# Antibody variants against a MoaD family protein

The target is a MoaD family protein from Methanobacterium.

Target sequence: MPEIKFLSNLADLTGEKSLTIEYDGEVSGLIDNLDTKFKGKDFKTTIIDDAGNVKDFVKILINGNDIRGTGGLSSPVKDDDEIVIFQTLAGG

Starting antibody Fv, with heavy (HC) and light (LC) chains each numbered sequentially: VH: QITLKESGPTLVKPTQTLTLTCTVSGFSLTEHGVHWIRQPPGKALEWLGVIFGNGRTYYNAAFMSRLTITKDNSKNQVVLTMNNMDPVDTATYYCARLGEIMAAFLYWGQGTLVTVSS VL: DIQMTQSPSSLSASVGDRVTITCKASQDIFAVLAWYQQKPGKAPKLLIYDASILQTGVPDRFSGSGYGTDFTFTISSLQPEDIATYFCQQGIGLPATFGQGTKLEIK

Predicted structure:
């Protein structure tokens, strides 16, 4: 199962530093599953803009690689992947 | 072309207030934050604070009691104010901006050396 | 705050040598690490971001690697123009924090 880690403000938002989830698919579907898990916390709208893109200063890393280099929200999530989600230094 | 430039006094006496202005060009202060970073001679860079596009500020806890960052979006100016200067505050002061989608400072001013001496 | 510890503090090498500098974070920063070059009297210049991605226009003799807490910066074949101080920086949280720097000299 992929492991999902949340840094600083996203750890505060979700109430968790990390979790594992049973999931097979693309990052976009993972975000939807996480949004359902964190119902009422605005998880998806905190990291995805109104056009459906990852916000400019949100980082999503799969095994240390920014998904913008691997297919964006269409990047595959594999078993045993480590996924890190955070907002960078540019919160505003 | 994105530029930042620091201006202000180069000599300040102990206990006085330092005021530095960062003048920016090539981007909007409503869309990008501007950070202040200093470097004491021969020492590591120290992050001081940021003013974000929406006007919110965040300060390094080590400096927050005497540090204020403000801006004027229409003048393309960001202002650092630091009270109660001490000789240990002698440093080169930079304003800087992150690169697009980077957690790194791509754009820097040239820096201004501020000496705090009686 | 996240502390960044660089090693060594200074380094002397010959033109053509392979140079390695290390940076250690006090907690997991994943791959969110930048490397800078700074020459005397100049602002820092970004070389590498996200641990391993070269900034546009940076020669490919510069490289970076690492994940978690331990990071390495390498110059594959040292050139005379590479005399500078090199810094790492974590970008996962505020305050941004920097390594103390490594002064690189030609011997």
């Amino acid at each position: 199962m992929p492991e999902i880690k949340f840094l600083s403000n996203l750890a505060d938002l979700t109430g968790e530093k990390s979790l594992t989830i049973e999931y097979d698919g693309e990052v976009s579907g993972l975000i939807d599953n996480l949004d359902t898990k964190f119902k009422g916390k605005d998880f998806k709208t905190t990291i995805i803009d109104d056009a459906g893109n990852v916000k400019d200063f949100v980082k999503i890393l799969i095994n240390g690689n920014d998904i913008r280099g691997t297919g964006g929200l269409s990047s595959p999530v594999k078993d045993d992947d480590e996924i890190v989600i955070f907002q960078t230094l540019a919160g505003g | 072309q994105i530029t930042l430039k620091e201006s202000g006094p180069t000599l300040v006496k102990p206990t006085q207030t330092l005021t530095l202005t960062c003048t920016v060009s090539g981007f909007s202060l409503t869309e990008h934050g501007v950070h202040w970073i200093r470097q004491p001679p021969g020492k590591a860079l120290e992050w001081l604070g940021v003013i974000f596009g929406n006007g919110r500020t965040y300060y390094n806890a080590a400096f927050m009691s005497r540090l204020t960052i403000t801006k004027d979006n229409s003048k393309n100016q960001v202002v650092l104010t630091m009270n109660n200067m001490d000789p240990v505050d002698t440093a080169t002061y930079y304003c800087a901006r992150l690169g697009e989608i980077m957690a790194a400072f791509l754009y820097w001013g040239q820096g201004t050396l501020v000496t705090v001496s009686s | 705050d996240i502390q960044m510890t660089q090693s060594p503090s200074s380094l002397s090498a010959s033109v053509g040598d392979r140079v390695t500098i290390t940076c250690k974070a006090s907690q997991d920063i994943f791959a969110v690490l930048a490397w800078y070059q700074q020459k005397p009297g100049k602002a820092p210049k970004l070389l590498i971001y996200d641990a391993s991605i070269l900034q546009t226009g940076v020669p490919d003799r510069f490289s970076g690697s690492g994940y978690g807490t331990d990071f390495t910066f390498t110059i594959s074949s040292l050139q005379p123009e590479d005399i500078a101080t090199y810094f790492c920086q974590q970008g996962i949280g505020l305050p941004a924090t920097f390594g103390q720097g490594t002064k690189l000299e030609i011997k």

Every structure and every effect on binding described here is a computational prediction, not a measurement.

## 1. LC Ala31Leu

LC Ala31, in CDR-L1, only grazes target Gly64. With leucine in its place, the mutant scores far above the starting design and becomes the incumbent. The longer side chain reaches target Leu61, probably filling a hydrophobic space that alanine leaves open. LC Gly91 also gains a backbone hydrogen bond with target Leu89, although some packing on that residue is lost.

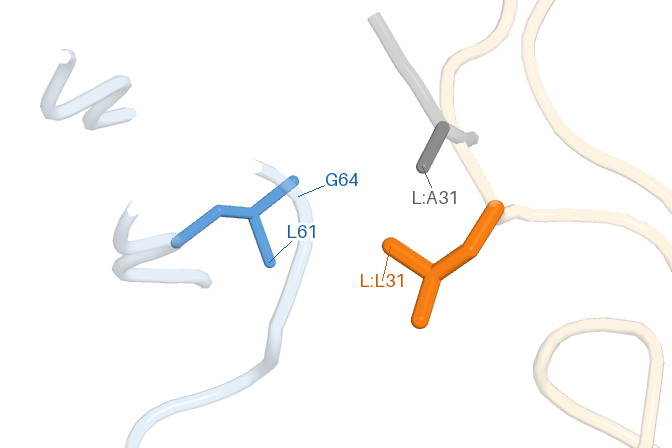
LC Ala31Leu beside target Leu61 and Gly64, with the old side chain gray, the new one orange and target residues blue. In every panel, a dashed line is a polar contact in that particular model; some don't hold up in repeat predictions, and the text doesn't count them.

## 2. LC Phe30Val

The neighbouring LC Phe30 rests its ring on target Leu7, Leu61 and Val84. Predicted binding is weaker with valine, and the incumbent stays. Valine touches target Leu7 and Phe86 but misses Leu61 and Val84, which suggests that it is too small to span this hydrophobic face of the sheet.

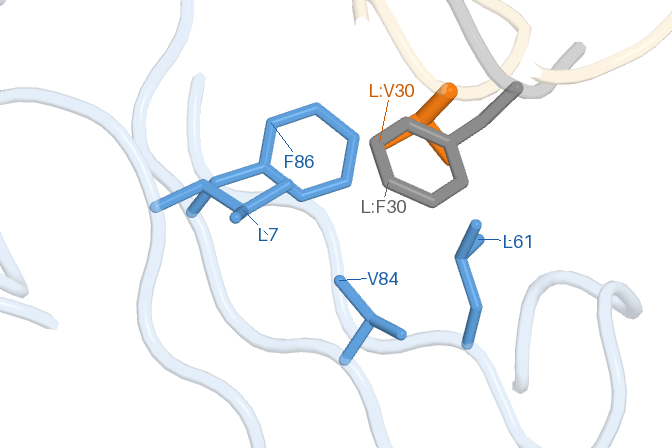
LC Phe30Val with target Leu7, Leu61, Val84 and Phe86.

## 3. HC Ile101Asp

In CDR-H3, HC Ile101 lies against target Asp56 and Arg68, while its backbone hydrogen-bonds to target Lys59. The aspartate mutant underperforms badly in silico and is discarded. It cannot be placed reliably on the target, so its contacts are unknown. Trading nonpolar surface for a negative charge is plausibly costly here, since target Asp56 already has the acidic HC Glu100 nearby in the starting design.

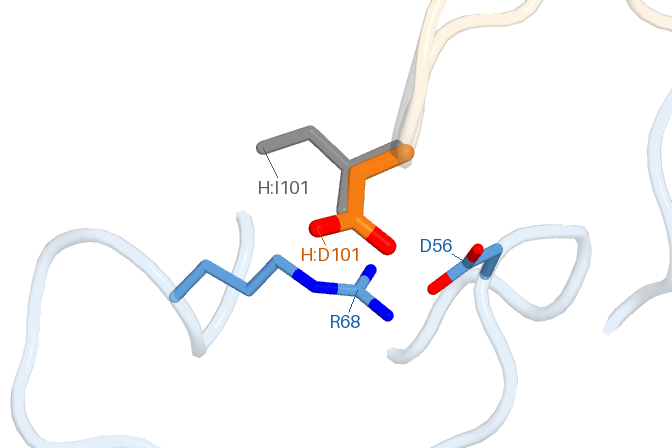
HC Ile101Asp with target Asp56 and Arg68.

## 4. LC Gly91Pro

LC Gly91, in CDR-L3, shares a backbone hydrogen bond with target Leu89. Proline here scores far below the incumbent. It keeps that bond and even packs against the leucine, but the bond from HC Ile101 to target Lys59 disappears. The local contacts do not explain so large a penalty; the loop may need glycine's small size or conformational freedom.

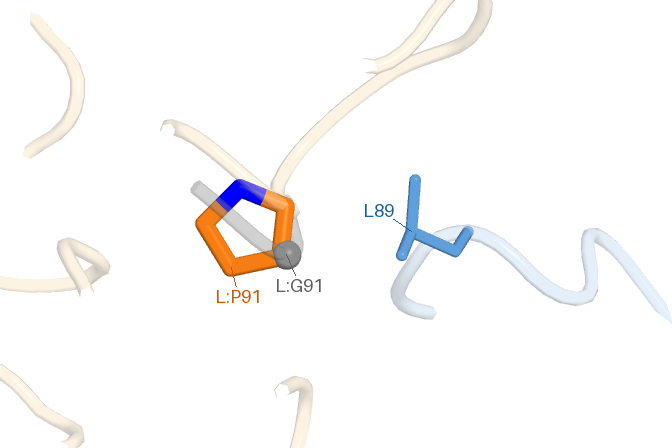
LC Gly91Pro beside target Leu89.

## 5. HC Phe52Trp

HC Phe52, in CDR-H2, contacts Ala90 and Gly91 of the target's C-terminal tail. Enlarging it to tryptophan leaves predicted binding essentially unchanged, and the incumbent is retained. Tryptophan hydrogen-bonds to the backbone of target Ala90 and Gly91 and lies against target Gly91 and Gly92, yet these contacts bring no evident net benefit.

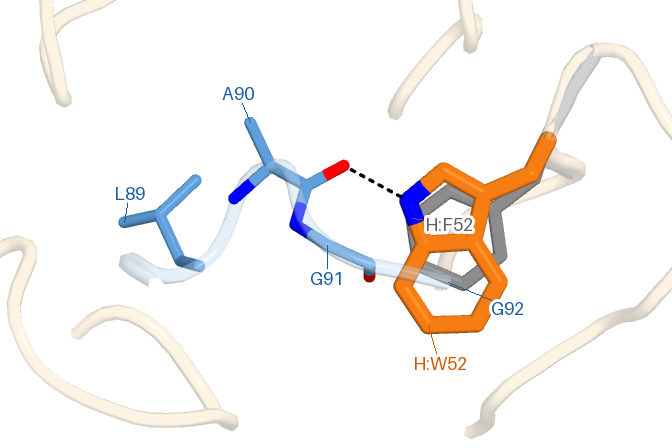
HC Phe52Trp with target Leu89, Ala90, Gly91 and Gly92.

## 6. HC Phe52Gln

Glutamine now replaces the same phenylalanine, removing the ring that meets target Ala90 and Gly91. This mutant outperforms the incumbent in silico and is carried forward.

Glutamine hydrogen-bonds to the backbone of target Ala90 and touches target Gly92. HC Tyr58, Leu98 and Ala103 gain packing on target Ala90, Phe57 and Leu89, respectively, while the backbone bonds of HC Ile101 and LC Gly91 are lost. A flexible amide may suit a tail that offers mostly backbone. Since tryptophan also bonds there without benefit, the surrounding repacking may matter more than the bond itself.

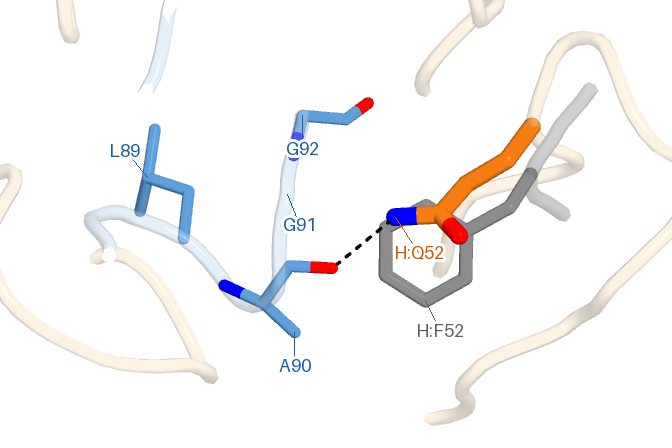
HC Phe52Gln with target Leu89, Ala90, Gly91 and Gly92.

## 7. HC Gln52Trp/LC Ile92Tyr

This mutant changes both HC Gln52, which contacts target Ala90 and Gly92, and LC Ile92 in CDR-L3, which packs against target Phe86 and bonds to the backbone of target Leu89. The pair scores below the incumbent and is not kept. Tyrosine preserves the isoleucine's contacts and adds target Leu7. Tryptophan bonds to target Gly91 instead of Ala90, and HC Tyr58 also leaves that alanine. Losing the glutamine arrangement is a plausible cost, but the two effects are not separated.

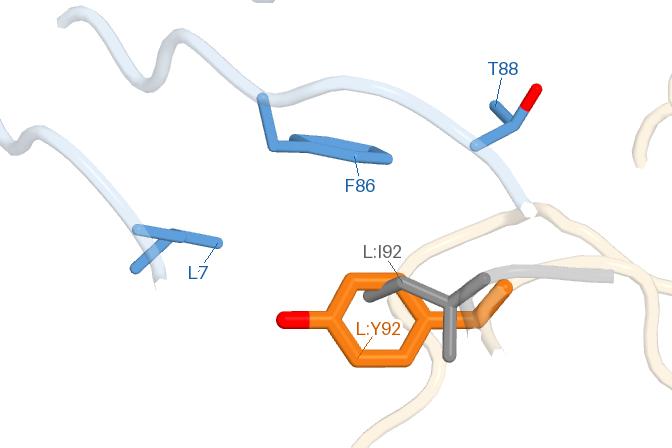
LC Ile92Tyr with target Leu7, Phe86 and Thr88.

## 8. LC Phe30Val

In the incumbent carrying HC Gln52, LC Phe30 covers target Leu7, Leu61, Val84 and Phe86. Valine in this background makes predicted binding much weaker. Again it reaches only target Leu7 and Phe86, and HC Gln52 and Tyr58 both lose their hold on target Ala90. The ring appears to be an anchor whose removal is felt across both chains.

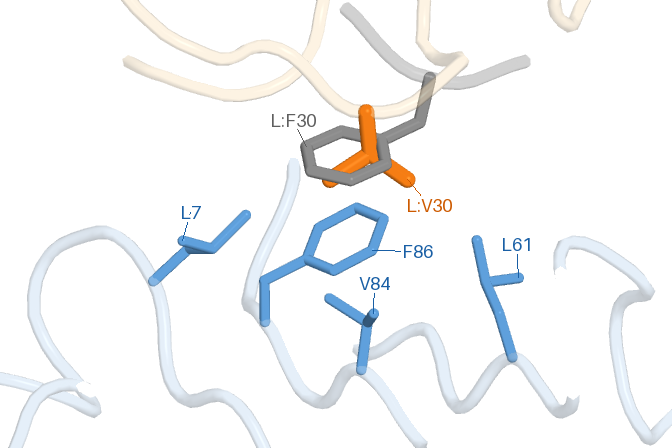
LC Phe30Val beside target Leu7, Leu61, Val84 and Phe86.

## 9. HC Tyr58Asp

HC Tyr58, in CDR-H2, leans on target Ala90. Its aspartate mutant underperforms the incumbent in silico. Aspartate finds no lasting contact, and HC Gln52 and Leu98 withdraw from target Gly92. The backbone bonds of HC Ile101 and LC Gly91 return, but apparently do not compensate for the lost packing around the tail.

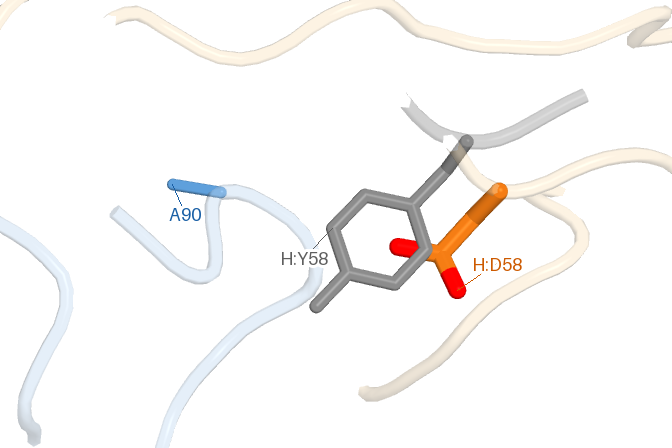
HC Tyr58Asp with target Ala90.

## 10. LC Gly91Asn

In the incumbent, LC Gly91 makes only glancing contact with target Thr88 and Leu89. Introducing asparagine gives far weaker predicted binding, so glycine stays. The new side chain meets target Leu89, while HC Ala103 loses that residue and LC Leu94 loses target Ala90. Taken with the proline result, this suggests that a side chain here disturbs the fit more than its own packing can repay.

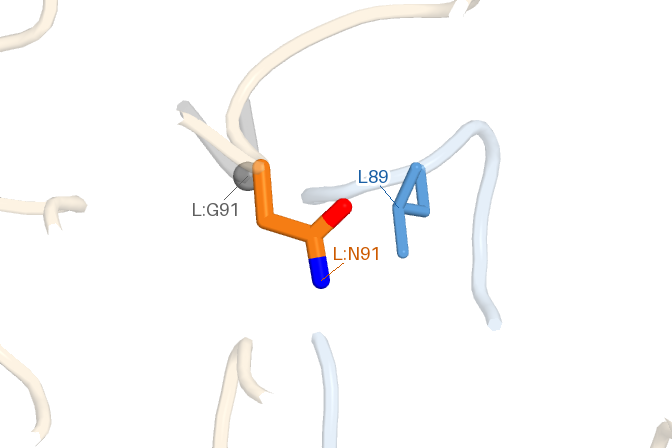
LC Gly91Asn beside target Leu89.

## 11. HC Tyr58Asp/LC Phe30Val

Two aromatic residues are replaced together: HC Tyr58, which touches target Ala90, and LC Phe30, which spans target Leu7, Leu61, Val84 and Phe86. The double mutant scores far below the incumbent. Aspartate has no stable partner, valine retains only target Leu7 and Phe86, and HC Gln52 releases the tail. Each mutation is unfavorable alone, and there is no sign that either rescues the other.

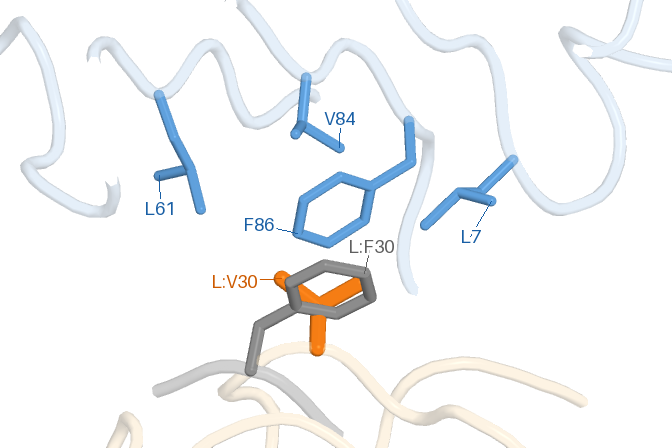
LC Phe30Val shown against target Leu7, Leu61, Val84 and Phe86.

## 12. LC Leu94Tyr

LC Leu94, in CDR-L3, sits against target Leu89 and Ala90. With tyrosine, predicted binding is weaker than the incumbent's. The ring keeps target Leu89 but not Ala90, which also loses its contacts with HC Gln52 and Tyr58. The bulkier residue probably shifts the tail away from CDR-H2.

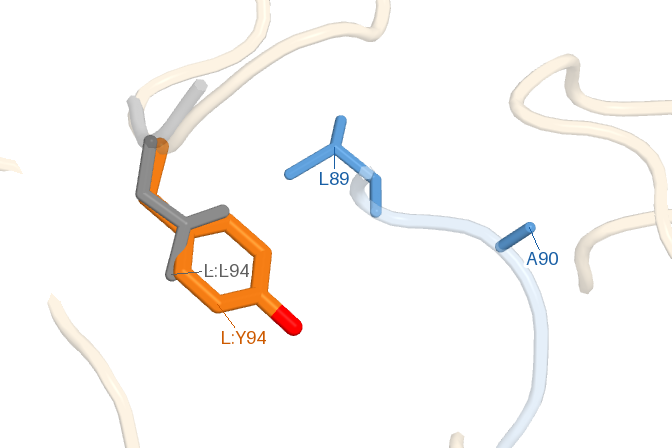
LC Leu94Tyr with target Leu89 and Ala90.

## 13. LC Ile92Asn

LC Ile92 contributes side-chain packing on target Phe86 and a backbone bond with target Leu89. Asparagine, similar in size but polar, underperforms the incumbent in silico by a wide margin. It merely brushes the target from Phe86 to Leu89 and retains neither interaction, although other binder residues gain contacts with that leucine. Hydrophobic surface at this position seems necessary to seat CDR-L3 properly.

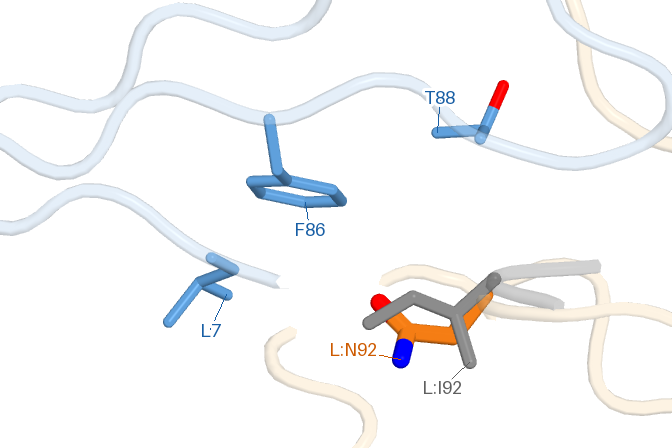
LC Ile92Asn with target Leu7, Phe86 and Thr88.

## 14. HC Ala103Ile

The small HC Ala103, in CDR-H3, fits against target Thr88 and Leu89. Isoleucine at this site scores far below the incumbent. It contacts target Lys59 and Thr88, and the tail changes partners: HC Gly33 and His35 gain hydrogen bonds to it, while HC Gln52, Tyr58 and Leu98 lose contacts. The extra bulk probably pushes the tail into a less favorable position.

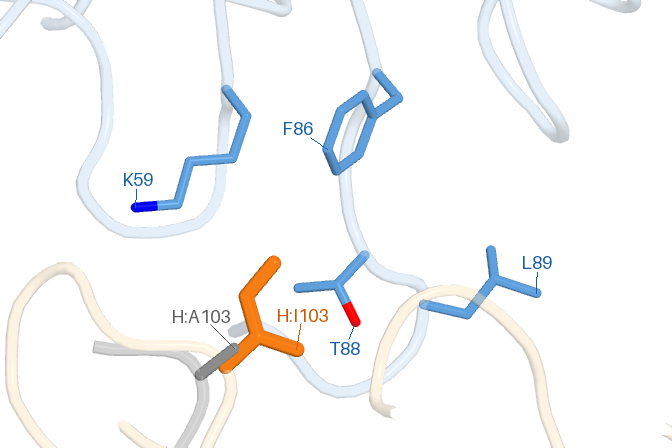
HC Ala103Ile with target Lys59, Phe86, Thr88 and Leu89.

## 15. LC Phe30Asp

Aspartate replaces LC Phe30 over target Leu7, Leu61, Val84 and Phe86. Predicted binding is far weaker, and the incumbent stands. No dependable bound arrangement emerges from which to read contacts. As with valine, lost coverage is a likely cause, perhaps compounded by the cost of burying a carboxylate against nonpolar side chains.

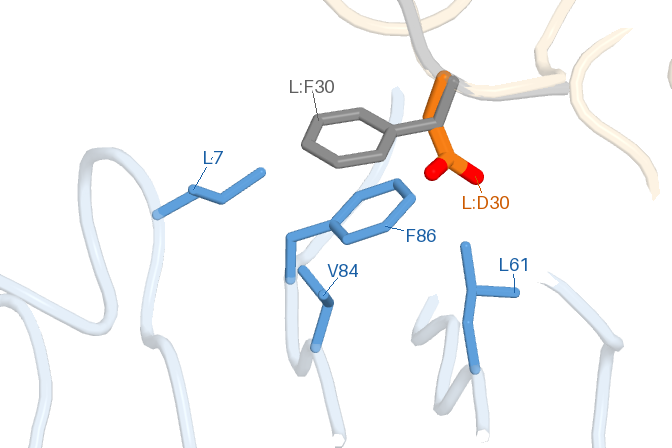
LC Phe30Asp, laid onto the earlier design's pose, with target Leu7, Leu61, Val84 and Phe86.

## 16. HC Gly99Asp/LC Ile92Tyr

HC Gly99, in CDR-H3, scarcely reaches target Phe57, whereas LC Ile92 engages target Phe86 and the backbone of target Leu89. Changed to aspartate and tyrosine, respectively, they give a mutant that scores above the incumbent and replaces it.

Tyrosine keeps both interactions and extends to target Leu7; aspartate makes no persistent contact. Along the tail, HC Leu98 and Glu100 gain target Ala90, HC Tyr58 moves to target Gly92, and HC Gln52 loses its contacts. Wider hydrophobic coverage may help, as may an indirect effect of aspartate on CDR-H3. Neither mutation can be credited alone, particularly as the same tyrosine underperforms when paired with HC Gln52Trp.

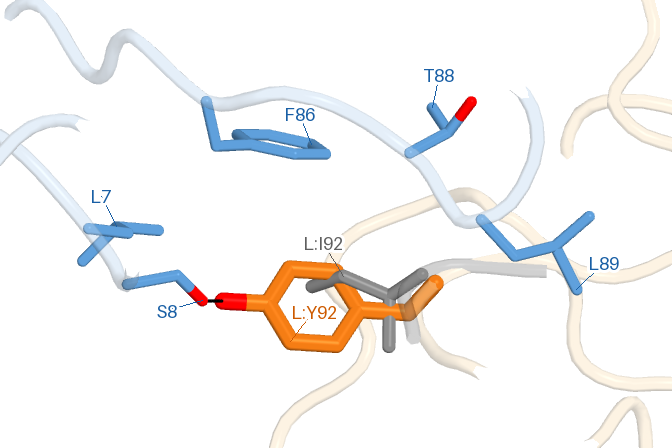
LC Ile92Tyr with target Leu7, Ser8, Phe86, Thr88 and Leu89.

## 17. HC Ala103His/LC Leu31Ala

Histidine replaces HC Ala103, now resting on target Thr88, while LC Leu31, which contacts target Leu61, reverts to alanine. In silico, the combination greatly underperforms the incumbent. Its position on the target is too uncertain to assign contacts. Crowding at HC 103 and lost packing at LC 31 would both agree with the earlier single mutants, but their shares are unknown.

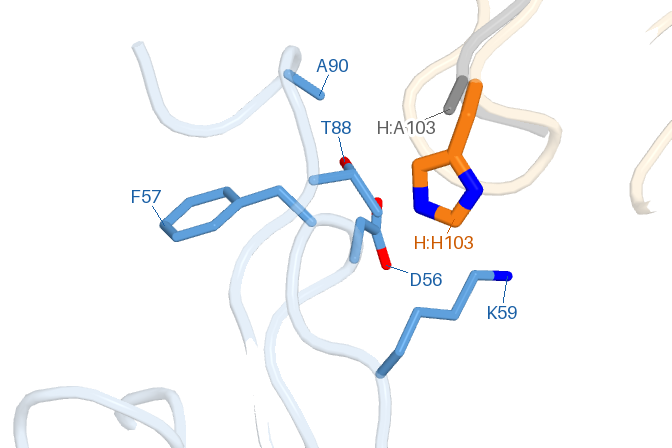
HC Ala103His, laid onto the earlier design's pose, with target Asp56, Phe57, Lys59, Thr88 and Ala90.

## 18. HC Ile101Leu

In the incumbent, HC Ile101 touches target Asp56 and bonds through its backbone to target Lys59. The leucine mutant scores about level with it and is not adopted. Leucine packs against target Asp56 and Arg68 without that bond. Set beside the aspartate result, this suggests that nonpolar character matters more here than exact branching.

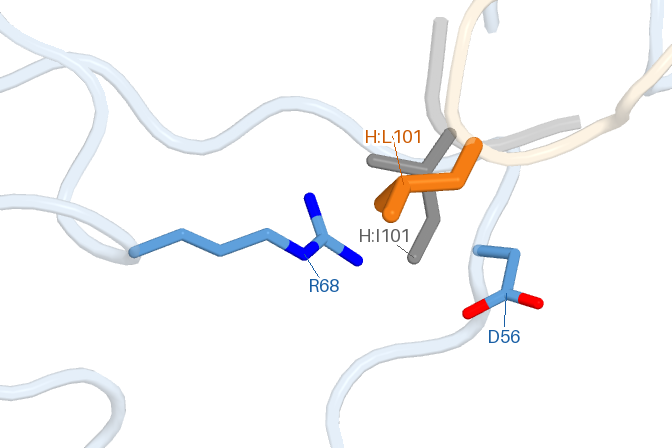
HC Ile101Leu with target Asp56 and Arg68.

## The best design and what the target favors

The best design is mutant 16, which carries HC Phe52Gln/Gly99Asp and LC Ala31Leu/Ile92Tyr. It scores far above the starting design, and its interface is predicted with confidence.

Final sequence: VH: QITLKESGPTLVKPTQTLTLTCTVSGFSLTEHGVHWIRQPPGKALEWLGVIQGNGRTYYNAAFMSRLTITKDNSKNQVVLTMNNMDPVDTATYYCARLDEIMAAFLYWGQGTLVTVSS VL: DIQMTQSPSSLSASVGDRVTITCKASQDIFLVLAWYQQKPGKAPKLLIYDASILQTGVPDRFSGSGYGTDFTFTISSLQPEDIATYFCQQGYGLPATFGQGTKLEIK

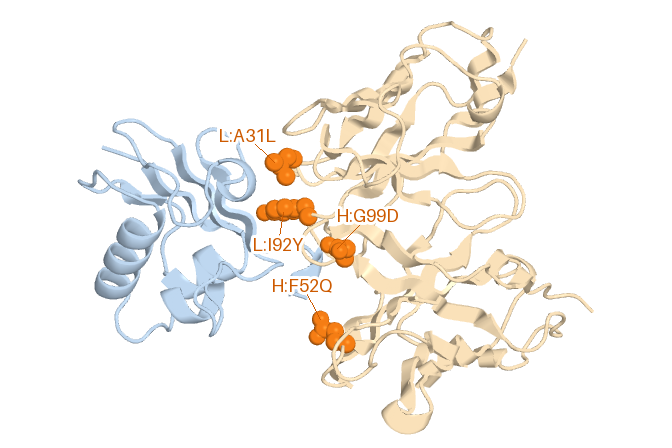
The whole final complex, with the target pale blue, the binder pale orange and side chains that differ from the start as orange spheres.

The predictions favor broad hydrophobic coverage of the target's sheet at Leu7, Leu61, Val84 and Phe86. The light chain supplies it through phenylalanine at LC 30, leucine at LC 31 and a large hydrophobic residue at LC 92, either isoleucine or, alongside HC Asp99, tyrosine. Near target Asp56, either isoleucine or leucine serves at HC 101. LC Asp50 forms a modelled salt bridge with target Lys59, although no mutant tests its value.

Along the target's tail, from Thr88 to Gly92, the predictions favor backbone hydrogen bonding from CDR-L3 and room for the tail to settle. That means glycine at LC 91 and alanine at HC 103, with LC Leu94 and HC Tyr58 providing packing. Glutamine is the preferred residue tried at HC 52, though its direct contacts do not persist in the final design.

The changes to avoid, on these predictions, are a smaller residue at LC 30, asparagine at LC 92, aspartate at LC 30, HC 58 or HC 101, and added bulk at LC 91, LC 94 or HC 103. A new contact appears to be worth little if it displaces the fit around it.